Researcher: The target is the chloroplastic 50S ribosomal protein L9 from Florideophyceae.

Target sequence: MKKNIPIIIKKTHAHLGNKGEIKVVSLGYASNYLIPNNIAEPANRVKIKQIAIFKQNENKKQIENQTIASRTKTYLDNIIKISIKKKSSQNQQIFGKISEKDIIEKIYMITGEKLQKRQVIIPEIKNTGIYNIKVKLAENLETLIKLQILPDCC

Starting minibinder: SFARKIMRIIKMLKNPDSDYEDIVRRIIRLLRRIEKEIEKVEAKGDKSKEAKKRLAELKSYYKFLMRLLKILKKKFEQ

Here is the predicted structure of the unmutated complex.
């Protein structure tokens, strides 16, 4: 009678799977090859349960992140523009640069979502005016926001 | 309460000196707080009349604020 047992892969192995995966294999294959060669270990109930909980938690995080990104896009799509004041010359040239930090802070103040610098794509801005910026919220989920650069009042 | 905060937003809309960006910020912040409260109520799994009434109330606030946000966008979209 052939018997199968669950095993945990310890080393990524061609045709078997990646490290940390649980597979069901024949007892002979496991006991005569996989386990002696330290390619796999027997999966007990405790270990299988721990891996299942870990995967469940990872899936929950992914779903939560996608939900947050989608809601953030909905809110940002309903904003006409964001405004940032910068010191400027008489010719309306700004002193310094518009940084991703300025935009991230503004979006955080409006939405409560704190973005990373790589999520914000800014064109070259040298003057006051209105510009389009791109905000990446998730894979294949982005939005365009109008950025108004205003002269700082004295 | 959410009702009080909504009334403050309505008062700001009636005041011509109110800043558009500040009104939008307050609406969006309140929408996010309502989302979190809805999630809390649903996570409890309480099926009482009080829980169902609270959830319906929260969803009505959400719908109103979303409608208001869209109206503001159209009004100032130029």
């Amino acid at each position: 009678m052939k018997k199968n047992i669950p095993i945990i892969i310890k080393k990524t192995h061609a045709h078997l799977g990646n490290k940390g995966e649980i597979k069901v294999v024949s007892l002979g294959y496991a006991s005569n090859y996989l386990i002696p060669n330290n390619i796999a270990e027997p999966a007990n109930r405790v270990k299988i349960k721990q891996i299942a909980i870990f995967k469940q938690n990872e899936n929950k995080k992914q779903i939560e992140n996608q939900t947050i990104a989608s809601r953030t896009k909905t809110y940002l799509d309903n904003i006409i523009k964001i405004s940032i004041k910068k010191k400027s010359s008489q010719n309306q040239q700004i002193f310094g640069k518009i940084s991703e930090k300025d935009i991230i802070e503004k979006i955080y103040m409006i939405t409560g979502e704190k973005l990373q610098k790589r999520q914000v794509i800014i064109p070259e801005i040298k003057n006051t005016g209105i510009y389009n910026i791109k905000v990446k919220l998730a894979e294949n989920l982005e939005t365009l926001i109008k950025l108004q650069i205003l002269p700082d009042c004295c | 309460s959410f009702a009080r905060k909504i009334m403050r937003i309505i008062k700001m809309l009636k005041n011509p000196d109110s800043d558009y960006e500040d009104i939008v910020r307050r609406i969006i912040r309140l929408l996010r707080r309502i989302e979190k409260e809805i999630e809390k109520v649903e996570a409890k799994g309480d099926k009482s009349k009080e829980a169902k009434k609270r959830l319906a109330e929260l969803k009505s606030y959400y719908k109103f604020l979303m409608r208001l946000l869209k109206i503001l966008k159209k009004k100032f979209e130029q």

Modeller: All structures and binding outcomes here are computed, and none is measured.

Researcher: The first trial changes the binder's tyrosine 20 to aspartate and leucine 69 to valine. What happens?

Modeller: It scores below the starting design, which remains the baseline. Tyr20, on the binder's second helix, packs against target Ile80, and Leu69, on the third, against target Asn78. Smaller side chains may leave gaps, but the variant has no reliable pose to check.

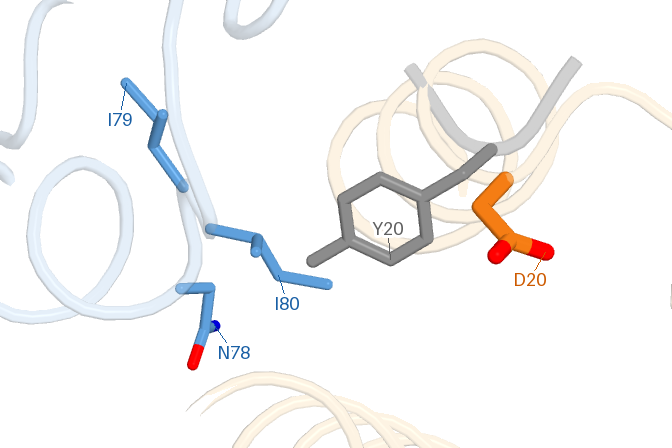
Tyrosine 20 to aspartate near Asn78, Ile79 and Ile80, with the old side chain gray, the new one orange and target residues blue. Only one of the repeated predictions is pictured each time, with dashes for its possible hydrogen bonds; a bond that most other predictions lack is treated as absent in the text.

Researcher: What about arginine 29 to glutamate with lysine 70 to valine?

Modeller: Computed binding goes down. Arg29 hydrogen-bonds to the target backbone at Tyr108 and Met109, while Lys70 only grazes target Asn78. Glutamate cannot donate those bonds, a plausible cost, though the new placement is uncertain.

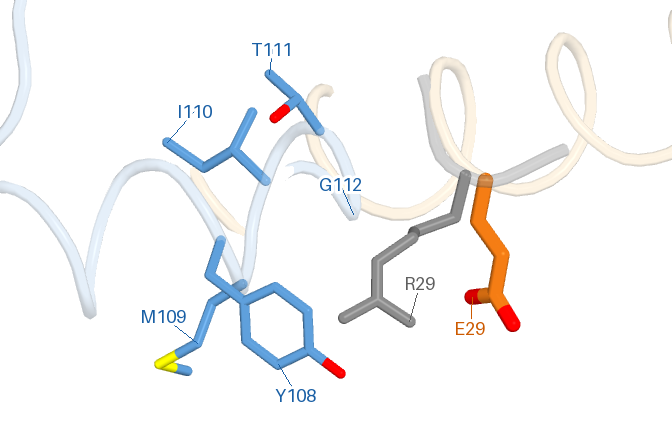
Arginine 29 to glutamate beside target residues Tyr108 through Gly112.

Researcher: And glutamate 39 to isoleucine with glutamate 77 to arginine?

Modeller: That is expected to be a weaker binder. Isoleucine cannot keep Glu39's salt bridge to target Arg71, and Glu77 only brushes target Ile80. Without a dependable pose, the lost bridge is just a suspect.

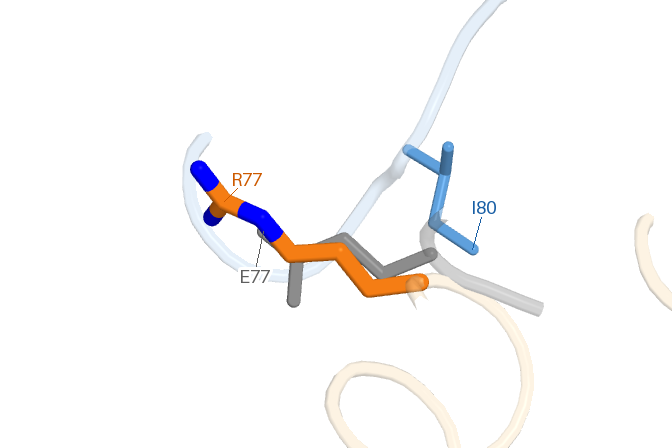
Glutamate 77 to arginine near target Ile80.

Researcher: Suppose we change glutamate 39 to leucine and lysine 73 to glutamate.

Modeller: The pair scores below the baseline, with no clear pose. The bridge to Arg71 again becomes impossible. Lys73 lies against target Asn78 and Ile80 and gives target Asp77's backbone a hydrogen bond, which glutamate cannot supply.

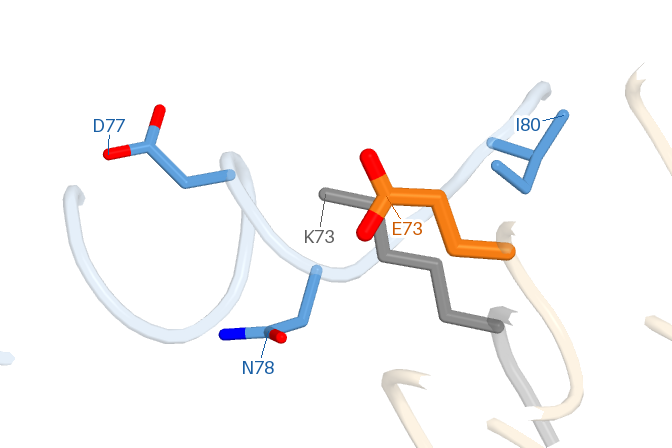
Lysine 73 to glutamate beside target Asp77, Asn78 and Ile80.

Researcher: How does tyrosine 20 to asparagine fare with leucine 31 to isoleucine?

Modeller: Computed binding drops sharply. Asparagine offers target Ile80 less surface, and isoleucine reshapes the side chain resting on target Tyr75. Either could loosen the packing, but the model cannot place this variant confidently.

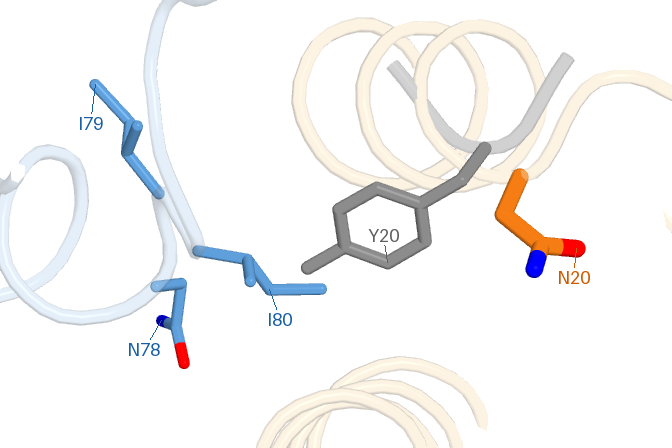
Tyrosine 20 to asparagine near target Asn78, Ile79 and Ile80.

Researcher: Next are isoleucine 28 to histidine, arginine 29 to glutamate and phenylalanine 76 to isoleucine.

Modeller: Together they score far below the baseline, and the pose is unresolved. Ile28 nestles among target Tyr75, Ile79, Ile110 and Thr111, a largely hydrophobic patch that probably suits polar histidine poorly. Arg29's hydrogen bonds and Phe76's packing on target Ile80 are also at stake.

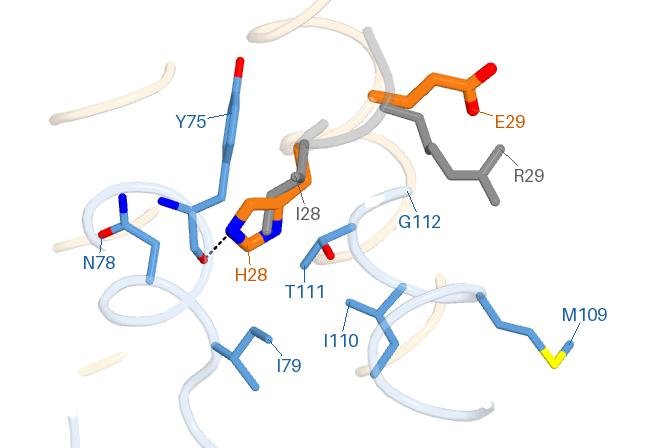
Isoleucine 28 to histidine and arginine 29 to glutamate near target Tyr75, Ile79, Met109, Ile110 and Thr111.

Researcher: What about glutamate 35 to tryptophan with phenylalanine 76 to leucine?

Modeller: We expect a much weaker binder. Glu35 rests against target Arg71 and Tyr75, forming a salt bridge with the former and a hydrogen bond with the latter. Tryptophan loses the charge and may be too bulky, while leucine may cover Ile80 less well. No trustworthy pose emerges.

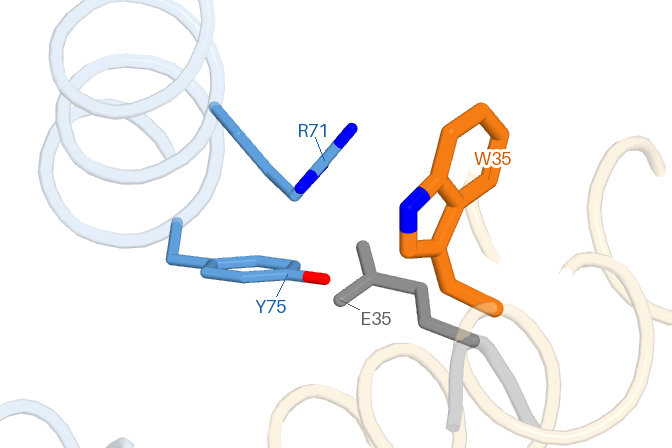
Glutamate 35 to tryptophan beside target Arg71 and Tyr75.

Researcher: Now take aspartate 19 to glutamate, isoleucine 23 to valine and leucine 69 to phenylalanine.

Modeller: Computed binding goes up, and all three carry into the new baseline. Positions 19 and 23 make no lasting target contact. Phe69 packs on target Asn78 as leucine did, perhaps helped by its broader face. However, Ile28 loses target Ile110 and Glu35 stops packing on Tyr75, so the contacts don't fully explain the gain.

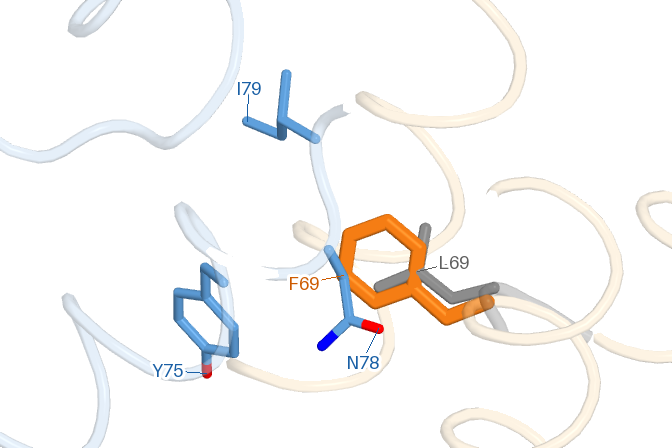
Leucine 69 to phenylalanine near target Tyr75, Asn78 and Ile79.

Researcher: What do lysine 36 to aspartate and glutamate 42 to lysine do?

Modeller: They score above the baseline and are both kept. Neither original residue, both on the second helix, holds a steady target contact, nor does Lys42. Asp36 just reaches target Arg71, where negative charge may be more welcome than positive. Yet Glu39 loses its bridge and binder Arg32 comes close to Arg71's like charge, so that explanation is tentative.

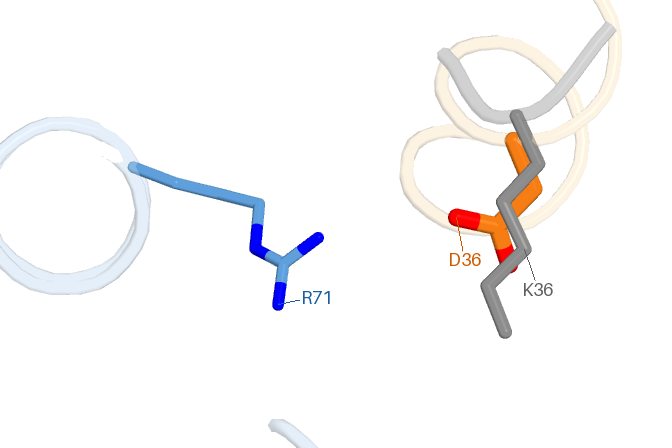
Lysine 36 to aspartate near target Arg71.

Researcher: And glutamate 21 to aspartate with tyrosine 62 to glutamate?

Modeller: Computed binding falls steeply. In this baseline, Glu21 forms a salt bridge with target Lys106, hydrogen-bonds to target Ser83's backbone and packs on Ile110. The shorter aspartate keeps only the bridge, suggesting that reach matters. Position 62 also loses a faint touch on target Thr74, and Lys73 lets go of Asp77 and Asn78.

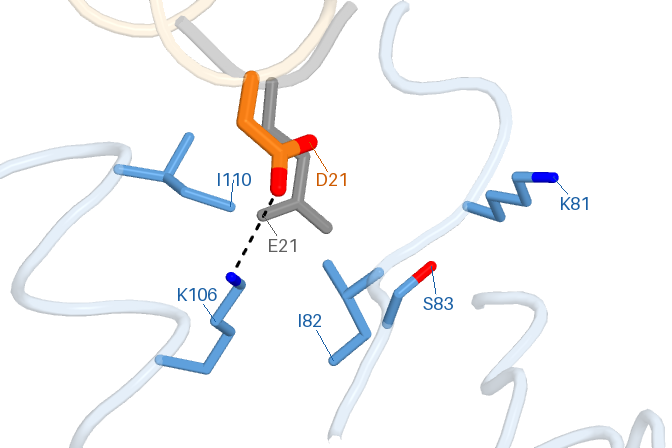
Glutamate 21 to aspartate near target Ser83, Lys106 and Ile110.

Researcher: Consider arginine 29 to alanine, glutamate 35 to tyrosine and lysine 73 to arginine.

Modeller: The prediction is a weaker binder. Ala29 gives up the backbone hydrogen bonds. Tyr35 abandons target Arg71 and Tyr75, only skimming target Thr67, and Arg73 retains just Ile80. Any of these losses could contribute.

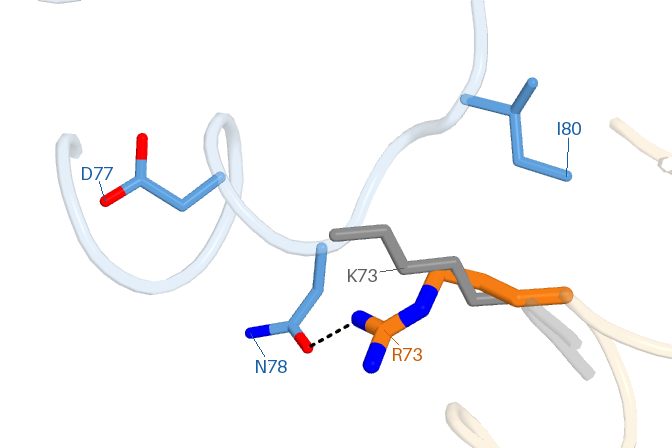
Lysine 73 to arginine beside target Asp77, Asn78 and Ile80.

Researcher: How about phenylalanine 69 to tyrosine with lysine 73 to histidine?

Modeller: This scores far below the baseline. Tyr69 keeps target Asn78 and adds packing and a backbone hydrogen bond with target Tyr75. But His73 holds only Ile80, Ile28 loses target Ile79, and Arg32 stops packing on target Gly112. Those losses apparently outweigh the additions.

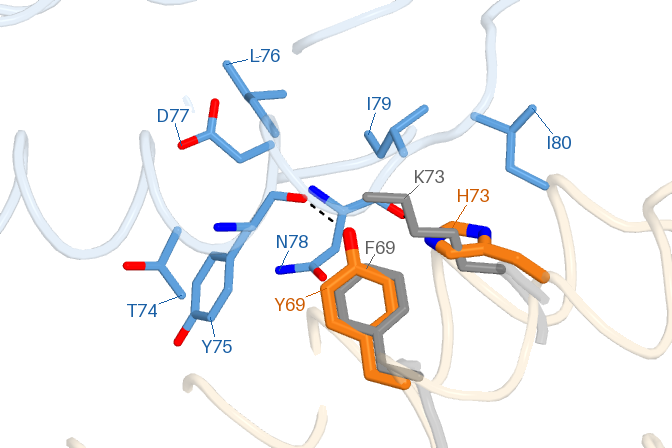
Phenylalanine 69 to tyrosine and lysine 73 to histidine along target residues Thr74 through Ile80.

Researcher: What if we pair glutamate 21 to alanine with arginine 29 to glutamate?

Modeller: Computed binding goes down heavily, with no settled pose. Alanine cannot bond to target Lys106 or Ser83, and glutamate cannot replace Arg29 as a donor, so two polar anchors are probably lost together.

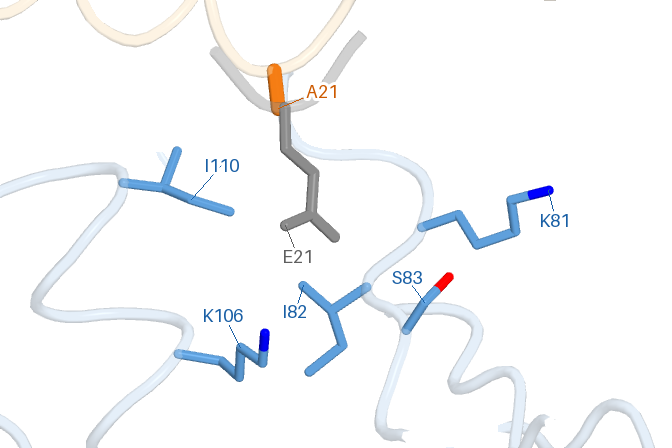
Glutamate 21 to alanine near target Ser83, Lys106 and Ile110.

Researcher: Take glutamate 21 to tyrosine, valine 24 to threonine and phenylalanine 69 to leucine.

Modeller: That is expected to be a far weaker binder. Tyr21 trades glutamate's contacts for packing and a backbone hydrogen bond at target Lys81. Where Val24 packs on target Ile79, the more polar threonine only brushes Ile79 and Ile110. Leu69 still meets Asn78. The missing salt bridge is one plausible cause.

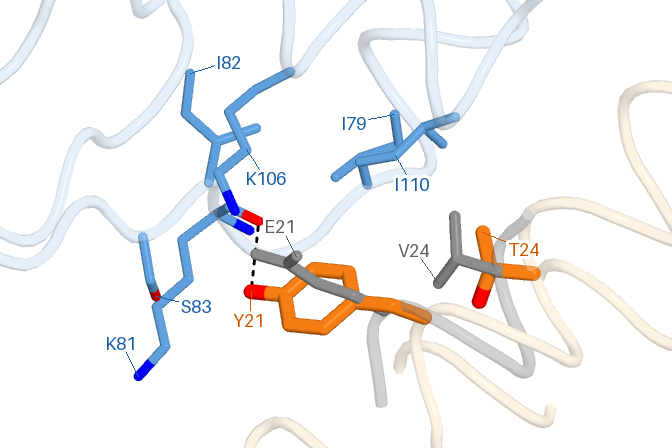
Glutamate 21 to tyrosine and valine 24 to threonine near target Ile79, Lys81, Ser83, Lys106 and Ile110.

Researcher: And glutamate 21 to glutamine with isoleucine 28 to methionine?

Modeller: It scores far below the baseline and cannot be placed reliably. Glutamine has glutamate's length but no charge for target Lys106. Flexible methionine may also fit less snugly than isoleucine against target Tyr75, Ile79 and Thr111.

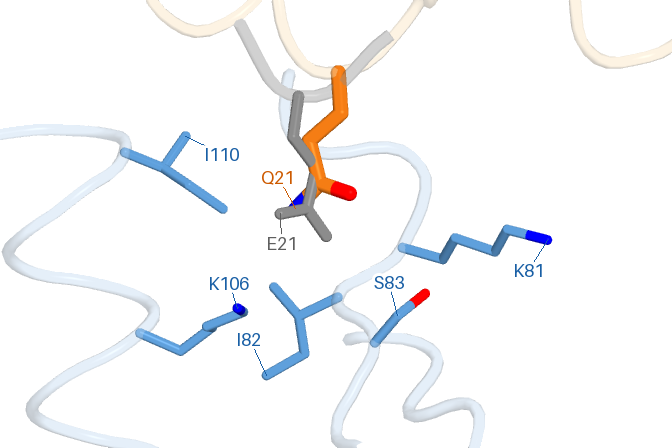
Glutamate 21 to glutamine near target Ser83, Lys106 and Ile110.

Researcher: What happens with isoleucine 28 to lysine and leucine 72 to tryptophan?

Modeller: Computed binding plunges. Lysine would put a charge into that same hydrophobic patch, and tryptophan adds bulk where Leu72 hardly meets target Ile80. With the pose uncertain, both explanations are inferences.

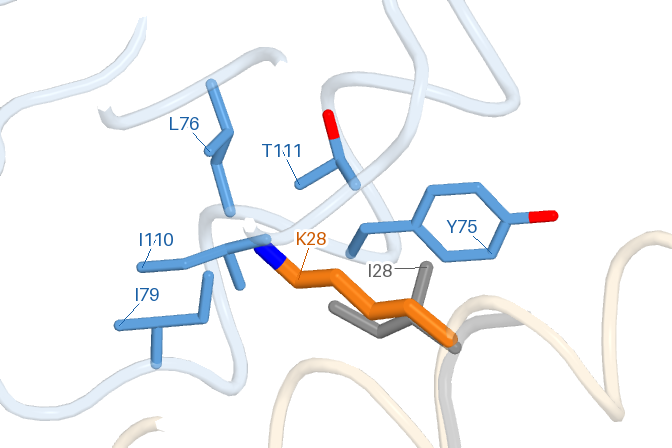
Isoleucine 28 to lysine, laid onto the earlier design's pose, near target Tyr75, Ile79, Ile110 and Thr111.

Researcher: Then isoleucine 34 to valine with glutamate 35 to phenylalanine?

Modeller: We expect a stronger binder, and both mutations join the baseline. Position 34 has no steady target contact either way. Phe35 gives up glutamate's polar side-chain bonds but packs on target Arg71 and Tyr75, with a backbone hydrogen bond to Arg71. That may offset Val24 losing Ile79 and Lys73 losing Asp77 and Asn78. A ring alone seems insufficient, since the tryptophan and tyrosine variants scored lower, albeit alongside other mutations.

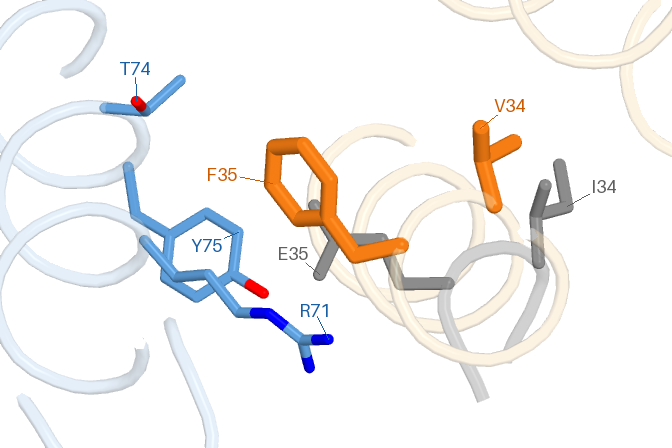
Glutamate 35 to phenylalanine and isoleucine 34 to valine near target Arg71, Thr74 and Tyr75.

Researcher: What about aspartate 36 to serine with phenylalanine 69 to methionine?

Modeller: Computed binding goes down a long way. Asp36 by now forms a salt bridge with target Arg71, which serine loses, though Glu39 picks one up. Met69 still packs on Asn78, but Glu21 loses its bond to Ser83 and binder Arg25 leaves target Ile110. The cost may be spread across the interface.

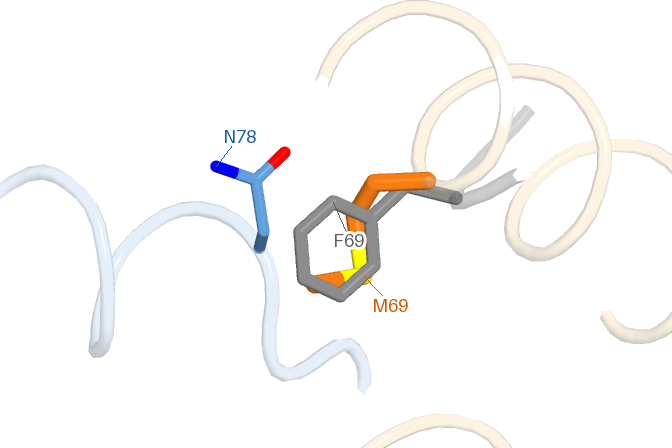
Phenylalanine 69 to methionine beside target Asn78.

Researcher: And tyrosine 20 to aspartate, aspartate 36 to glutamine and phenylalanine 69 to tyrosine?

Modeller: They score far below the baseline, without a convincing pose. Tyr20 here both packs on target Ile80 and hydrogen-bonds to its backbone. Aspartate probably covers it poorly, glutamine cannot form the salt bridge with Arg71, and Tyr69 adds a hydroxyl near Asn78.

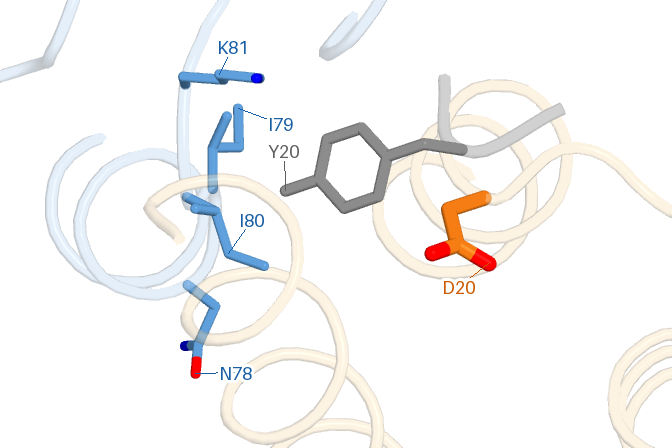
Tyrosine 20 to aspartate, laid onto the earlier design's pose, near target residues Asn78 through Lys81.

Researcher: Which design comes out best overall?

Modeller: The baseline carrying Glu19, Val23, Val34, Phe35, Asp36, Lys42 and Phe69. It scores far above the start, with a confidently predicted interface.

Final sequence: SFARKIMRIIKMLKNPDSEYEDVVRRIIRLLRRVFDEIEKVKAKGDKSKEAKKRLAELKSYYKFLMRLFKILKKKFEQ

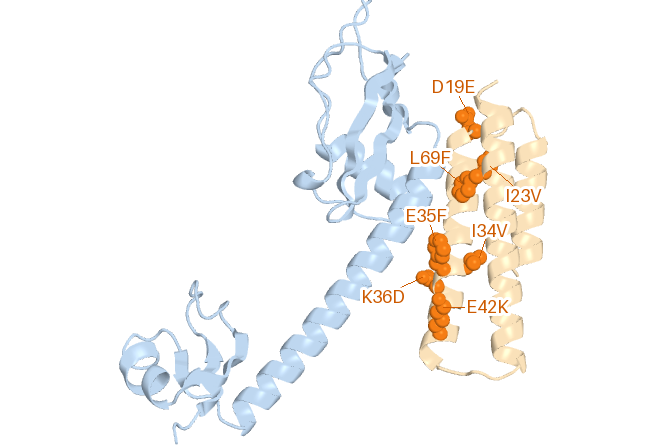
The final complex, with the target pale blue, the binder pale orange and side chains that differ from the start as orange spheres.

Researcher: So what does this target want from a binder?

Modeller: The predictions favor hydrophobic packing flanked by matched charges, though no mutation is tested alone. On the binder's second helix, Ile28, Leu31 and Phe35 cover target Tyr75, while Tyr20 covers the loop residue Ile80. Glu21 supplies a long acidic side chain for target Lys106 and Ser83, and Asp36 an acid for target Arg71. Arg25 rests on target Ile110, and Arg32, never varied, bonds to target Glu113 and the backbone of Thr111 and Gly112. From the third helix, Phe69 meets target Asn78, while Lys73 and Glu77 lie against Ile80.

The predictions argue against small polar residues at binder position 20, shortening or neutralizing Glu21, polar or flexible residues at 28, and removing the charge from Asp36. Every variant replacing Arg29, Lys73 or Phe69 also scores lower, although Arg29 is not among the final contacts. At both 35 and 69, they favor the designs with phenylalanine over those with a larger or more polar ring.